# Reading the interface between a minibinder and Neuritin-A

The target is Neuritin-A from Xenopus laevis: TGKCDAVFKGLSDCMLTLGDKVANYPQDLEEKKNLDTICSYWDDFHVCTVTALADCQEGAADIWEKLKRQSKNLNIQGSLFELCPGS

The starting design is a minibinder of 71 residues: SAAEIRAGMRGLRPLFREVKRGLRYRAEELGDKDARRLLENIILFEEPLMDFFGRLAREEQAREEAAAAHN

The two are predicted to dock like this:
């Protein structure tokens, strides 16, 4: 297996970026624009985490596959894999 | 090393906590349904991620203990 030591810096950067977006998230957007904003945050987070986990490729694929499966199995109406374009 | 992996996990937990706190505030206090959706998906991501690193840390520790026992 590859080394995953550097992955924590990458994931920390992903989390800090998402946290900043959440802190600056406007509440008063119309409903369609609000979902588009959340989808953008989710998509950017997804790309960021895949990049950060690149040296642990087997782990990254496994994590995202499990997430997709869990989302479907729980029938979550709020699943962003179902609500956001590009899935 | 296993110690480095566990330290990284400890460093990630407060970052997850802060993101979830911000989203929970918007969902509960501001009624933002889309923030609640993101909150729930972040929770679903955090669980398998931490499980993965926990397994990795245990595997690395076993390797380190095997190497130490060789002395």
């Amino acid at each position: 297996t590859g080394k995953c030591d550097a992955v924590f810096k990458g994931l920390s950067d992903c989390m800090l970026t998402l946290g900043d977006k959440v802190a600056n998230y406007p509440q008063d957007l119309e409903e369609k624009k609000n979902l588009d904003t959340i989808c953008s945050y989710w998509d950017d987070f997804h790309v960021c985490t895949v990049t950060a986990l690149a040296d642990c490729q087997e782990g990254a694929a496994d994590i995202w596959e499990k997430l997709k499966r869990q989302s479907k199995n729980l029938n979550i109406q709020g699943s962003l894999f179902e609500l956001c374009p590009g899935s | 090393s296993a110690a480095e992996i566990r330290a990284g996990m400890r460093g990630l937990r407060p970052l997850f906590r802060e993101v979830k706190r911000g989203l929970r505030y918007r969902a509960e206090e501001l009624g933002d349904k889309d923030a609640r959706r993101l909150l729930e998906n972040i929770i679903l991501f955090e669980e398998p991620l931490m499980d993965f690193f926990g397994r990795l840390a245990r595997e690395e520790q076993a390797r380190e203990e095997a190497a130490a026992a060789h002395n």

The site is mostly helical and rich in hydrophobic side chains. The binder's first helix lies along target Phe8, Leu11, Met15, Leu18 and Val22, and its connecting loop meets target Tyr25 and Asn34. Its second helix crosses target Trp42, Phe45, Ile63 and Leu67 and passes the target loop leading to Leu80.

All structures and binding outcomes here are computed predictions, and none has been measured. Each trial is compared with the parent sequence, meaning the best design up to that point.

## Asn41His

Does Asn41His make this a better or a worse binder? A better one, the prediction says. On the binder's second helix, Asn41 rests against target Trp42 and Leu80 and hydrogen-bonds to the backbone of Gly78 and Leu80. Histidine gives up the Gly78 bond but also reaches target Ser71, Ser79 and Phe81. Its ring plausibly fills this partly aromatic pocket better than a small amide does. His41 joins the parent sequence.

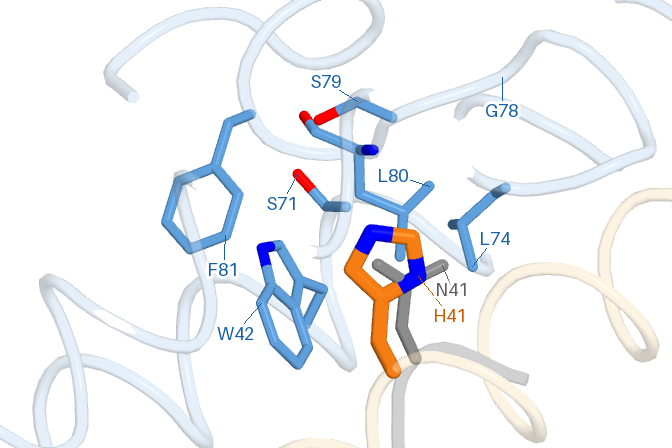
Asn41His, with the old side chain in gray, the new one in orange, and target residues including Trp42, Leu80 and Phe81 in blue. Each close-up shows one of several predicted models, with close polar atoms joined by dashes; a bond that most other predictions lack is treated as absent in the text.

## Leu49Val

Suppose Leu49Val were present. Would the design bind more poorly? Yes, it is predicted to. Binder Leu49, on the second helix, touches both Leu11 and Ile63 of the target, whereas the shorter valine reaches only Ile63. Lost reach is a likely cause, and valine's branching near the backbone also suits helices less well. Leucine stays.

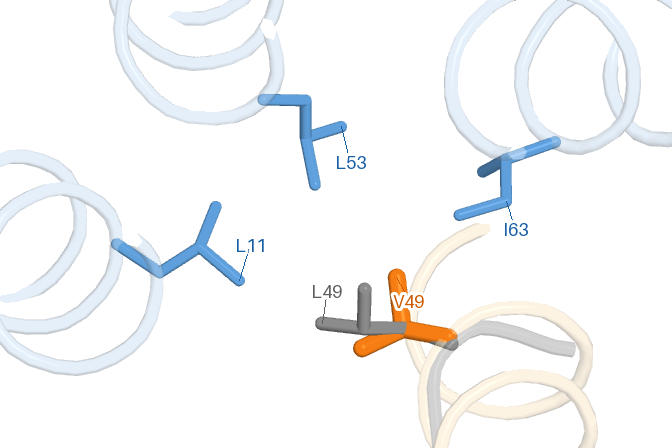
Leu49Val beside target Leu11, Leu53 and Ile63.

## His41Leu

Can you tell whether His41Leu affects binding? It doesn't appear to in the model. Leucine keeps target Trp42, Leu80 and Phe81 as neighbours, while losing Ser71, Ser79 and the backbone hydrogen bond. This suggests that covering the pocket's hydrophobic part can make up for the missing bond. With nothing gained, the parent sequence keeps His41.

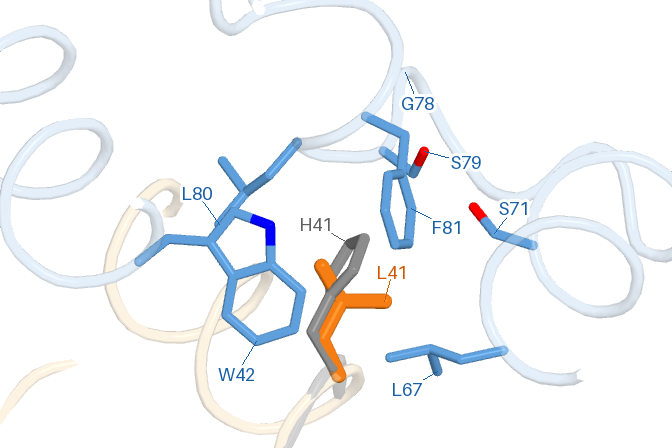
His41Leu among target residues including Trp42, Leu80 and Phe81.

## Phe53Leu

Would you judge the binder better or worse with Phe53Leu? Neither; predicted binding stays comparable. From the second helix, binder Phe53 covers target Val7, Phe8 and Leu11, while leucine meets only Phe8. A smaller hydrophobic side chain apparently suffices here, but Phe53 remains.

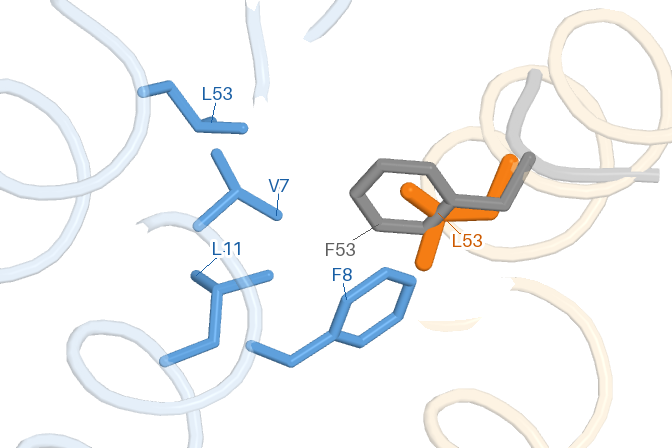
Phe53Leu with target Val7, Phe8, Leu11 and Leu53.

## Ile42Val

Suppose the binder carried Ile42Val. Would binding suffer? No, it is expected to be about as good as before. Binder Ile42, on the second helix, sits against target Leu18 and Phe45. Valine, one carbon smaller, only grazes target Leu18 and Trp42, so snug packing here seems dispensable. The substitution is not kept.

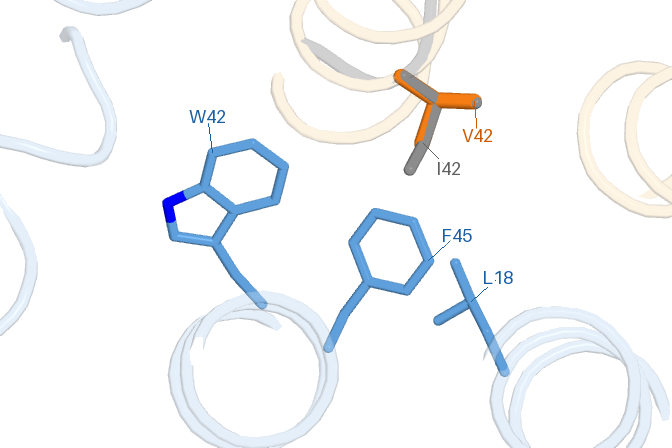
Ile42Val near target Leu18, Trp42 and Phe45.

## Asp34Trp + Phe52His + Arg63Asn

Does Asp34Trp + Phe52His + Arg63Asn affect binding? Not noticeably, by the computed result. All three lie on the binder's second helix. Trp34 loses aspartate's hydrogen bonds to target Asn34 and the Leu35 backbone but adds packing against Leu83. His52 trades contact with target Cys56 and Gly59 for Ile63 and a hydrogen bond to the Gln57 backbone. Binder position 63 has no lasting contact in either form. Gains and losses may cancel, or each may be small. None is carried forward.

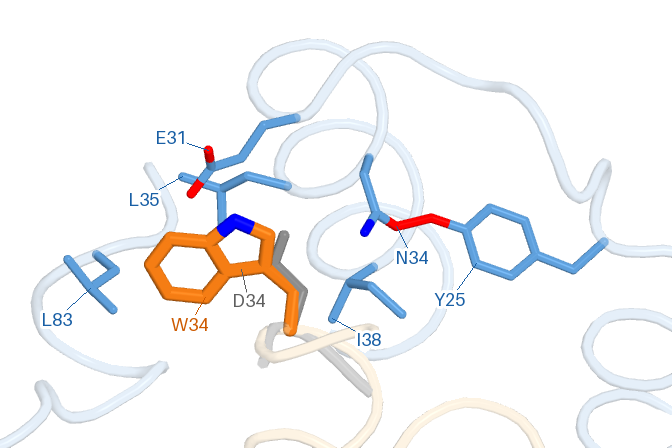
Asp34Trp with target residues including Asn34, Leu35, Ile38 and Leu83.

## Leu30Arg

Is the binder better or worse for Leu30Arg? Better, according to the model. Binder position 30 ends the first helix, and both side chains lean on target Gln27, so the contacts do not readily explain the gain. Arginine may suit this polar target loop, where acidic Asp28 lies close by. Arg30 enters the parent sequence.

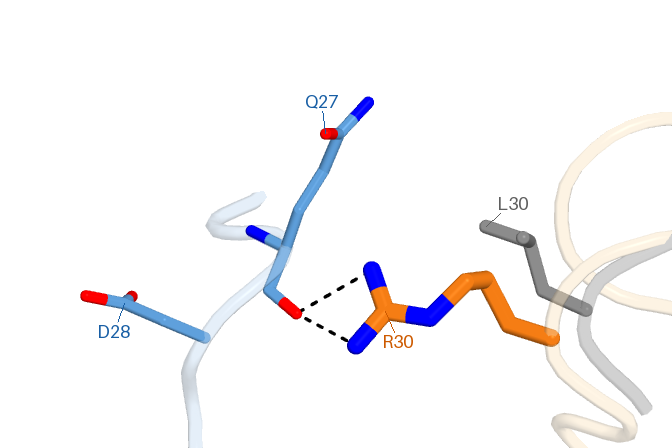
Leu30Arg beside target Gln27 and Asp28.

## Arg26Leu + Arg37Ile + Ile42Met

Imagine Arg26Leu + Arg37Ile + Ile42Met in place. Would this be a poorer binder? No, its predicted binding is much the same. On the first helix, Leu26 still touches target Tyr25 but loses arginine's hydrogen bond to that backbone and its contact with Gln27. On the second, Ile37 lies against target Gln77 and Leu80, giving up Gly78, Leu83 and a bond to the Gln77 backbone. Met42 adds target Met15 to Leu18 and Phe45. New packing might offset lost hydrogen bonds, but the effects cannot be separated. The parent sequence stands.

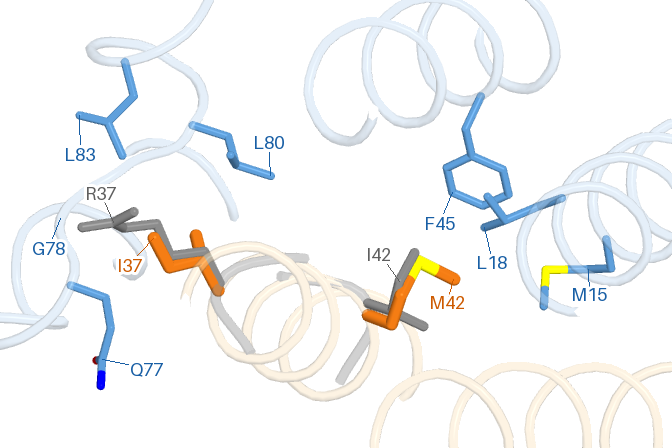
Arg37Ile + Ile42Met with target residues including Met15, Leu18, Gln77 and Leu80.

## Gly8Val + Lys33Arg + Phe45Trp

Can you say whether Gly8Val + Lys33Arg + Phe45Trp changes binding? It seems to: predicted binding weakens greatly. In the parent sequence, Gly8 on the first helix and Lys33 on the second merely brush target Phe8 and Glu31, respectively. Binder Phe45, also on the second helix, nestles among target Phe45, Thr49, Ile63, Trp64 and Leu67. The variant cannot be placed reliably, so its contacts are unknown. Tryptophan may overfill that pocket, though the other substitutions could share the blame. All three are dropped.

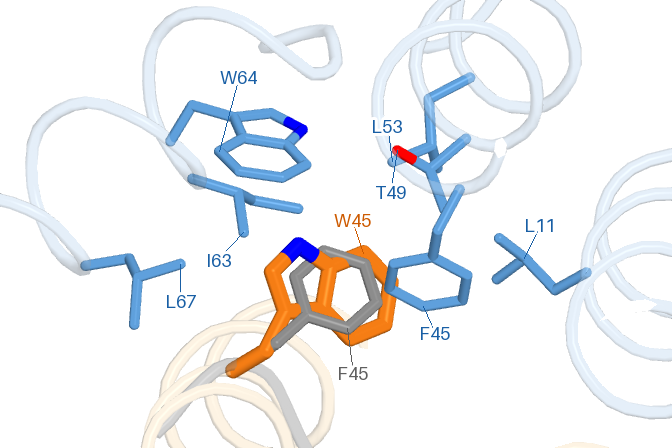
Phe45Trp with target residues including Phe45, Ile63, Trp64 and Leu67.

## Met9Ile

Does Met9Ile give a better or a worse binder? Neither; the two are comparable in the model. Either side chain reaches from the binder's first helix to target Phe8, and that ring seems content with either hydrophobic partner. Met9 is retained.

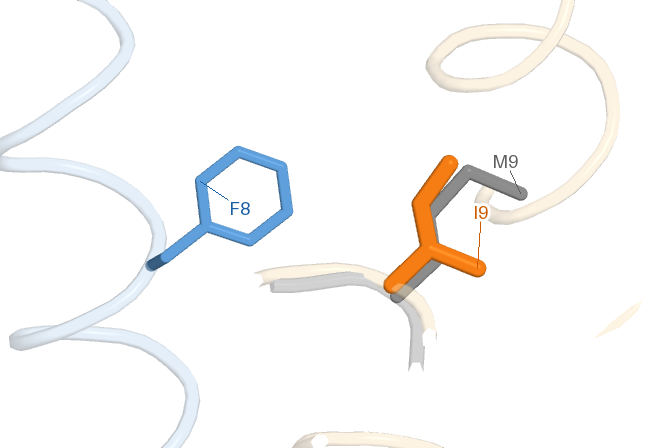
Met9Ile next to target Phe8.

## Phe45Lys

Suppose Phe45Lys were introduced. Would the binder be poorer? Yes, far poorer by prediction, with no dependable bound arrangement. The binder's ring occupies the pocket lined by target Phe45, Ile63, Trp64 and Leu67, where lysine would have to bury a charge without a partner. This lone substitution marks binder Phe45 as a likely anchor, and it stays.

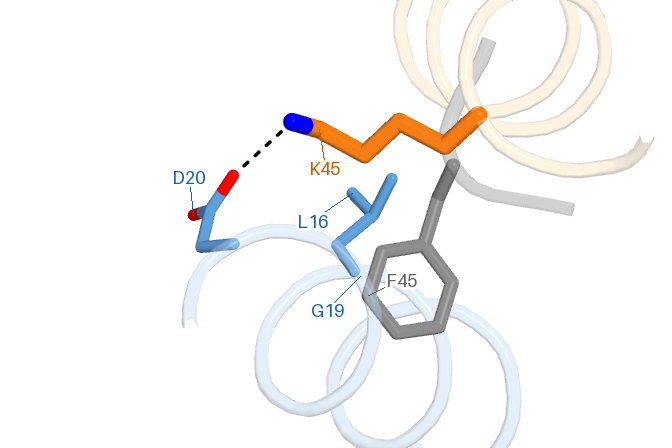
Phe45Lys, with the old binder laid onto the new pose and target Leu16, Gly19 and Asp20 drawn.

## His41Gln

Does His41Gln make a difference to binding? Apparently so: modelled binding weakens. Glutamine keeps contact with target Trp42, Leu80 and Phe81 and hydrogen-bonds to Ser71, but loses Leu74, Ser79 and the bond to the Leu80 backbone. Leucine lacks that bond too without a penalty, so its loss is an incomplete explanation. More likely, the pocket prefers a ring or a hydrophobic group to the polar amide of asparagine or glutamine. His41 remains.

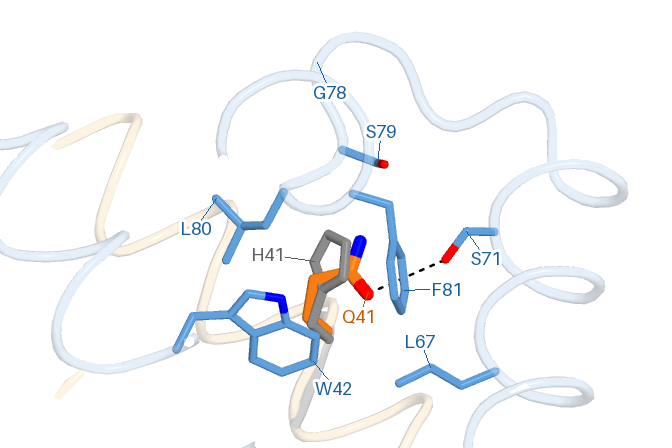
His41Gln among target residues including Trp42, Ser71, Leu80 and Phe81.

## Arg37Ile + Ile42Met + Pro48Glu

Would you expect a better or a worse binder from Arg37Ile + Ile42Met + Pro48Glu? A better one is predicted. Along the binder's second helix, Ile37 keeps target Leu80 and Leu83 but loses the bond to the Gln77 backbone, and Met42 again adds target Met15. Where Pro48 hardly reaches target Ile63, Glu48 lies against Lys66 and Gln70 and hydrogen-bonds to the latter. Removing proline may also steady the helix.

It is tempting to credit Glu48, since the other two substitutions appear in an earlier, neutral trial. That trial also includes Arg26Leu, however, which could mask their benefit. All three pass into the parent sequence together.

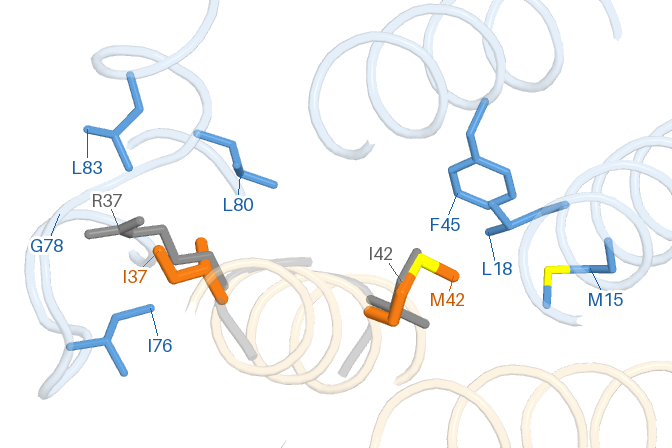
Arg37Ile + Ile42Met with target residues including Met15, Phe45, Leu80 and Leu83.

## Asp32Trp + His41Leu + Glu60Tyr

If Asp32Trp + His41Leu + Glu60Tyr were present, would binding be poorer? Yes, the computed loss is large. In the binder's loop, Asp32 hydrogen-bonds to target Tyr25 and Asn34. Tryptophan spreads over these and target Gln27 and Ile38 but makes neither bond, and binder Arg26 shifts to different backbone partners. Leu41 keeps only its packing with target Trp42 and Leu80. Far along the second helix, Tyr60 skims target Glu58, where glutamate has no regular contact.

His41Leu alone is neutral in an earlier parent sequence, so suspicion falls on the loop, although Asp32Trp is not tested separately. The set is discarded.

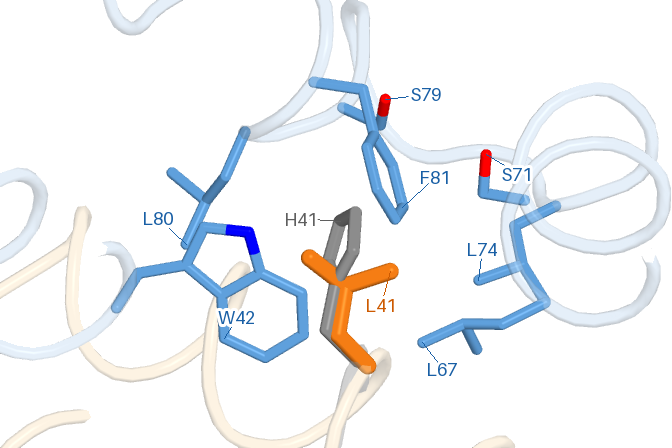
His41Leu with target residues including Trp42, Leu74 and Leu80.

## Arg55Tyr

Can you tell whether Arg55Tyr influences binding? It seems to: binding is predicted to weaken. Binder Arg55, on the second helix, sits near the like charge of target Lys66, so replacing it might look helpful. Tyrosine finds no steady partner, however, and binder Asp32 and Asp34 lose their hydrogen bonds to target Asn34, as does binder Glu48 to target Gln70. These indirect losses may matter, though other polar contacts form. The local contacts do not explain the result. Arg55 stays.

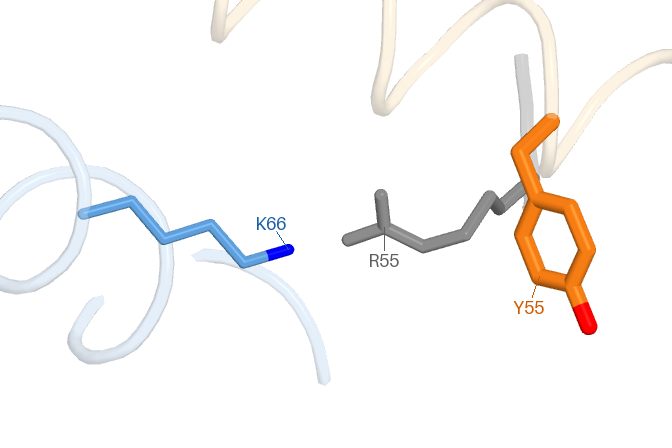
Arg55Tyr with target Lys66.

## The resulting design

The best design overall carries Leu30Arg + Arg37Ile + Asn41His + Ile42Met + Pro48Glu and is predicted to bind far better than the start.

Its sequence is: SAAEIRAGMRGLRPLFREVKRGLRYRAEERGDKDARILLEHMILFEEELMDFFGRLAREEQAREEAAAAHN

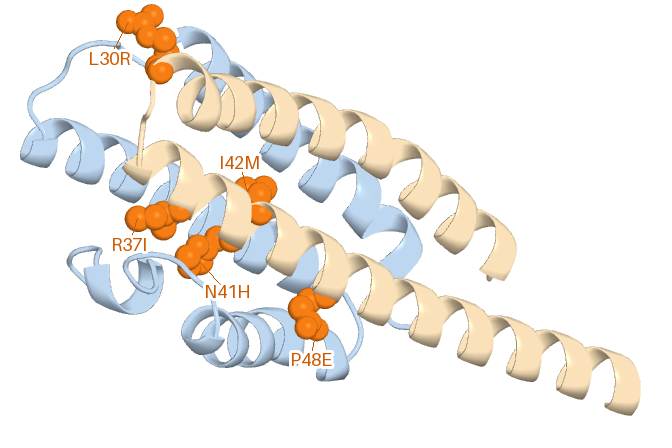
The whole final complex, with the target in pale blue, the binder in pale orange and side chains that differ from the start as orange spheres.

## What Neuritin-A wants from a binder

The predictions favor a hydrophobic core on the binder's second helix: phenylalanine at 45 in the pocket by target Trp64, leucine at 49 to reach target Leu11, and histidine at 41 against target Trp42 and Leu80, where leucine is comparable as a lone substitution. Binder Leu12, Leu15, Phe16 and Val19 extend the packing along the first helix, though no trial varies them. Binder positions 9, 42 and 53 tolerate the other hydrophobic side chains tried.

Around that core, the predictions favor polar partners for polar target residues. Binder Arg30 forms a salt bridge with target Asp28 in the final model, and Asp32 bonds to target Tyr25 and Asn34. Binder Glu48, beside target Lys66 and Gln70, is favored as a set with the hydrophobic Ile37 and Met42.

In the binder, the predictions argue against lysine at 45, valine at 49, an amide at 41 and tyrosine at 55. Tryptophan at 32 or 45 also looks risky, although each is seen only alongside other substitutions.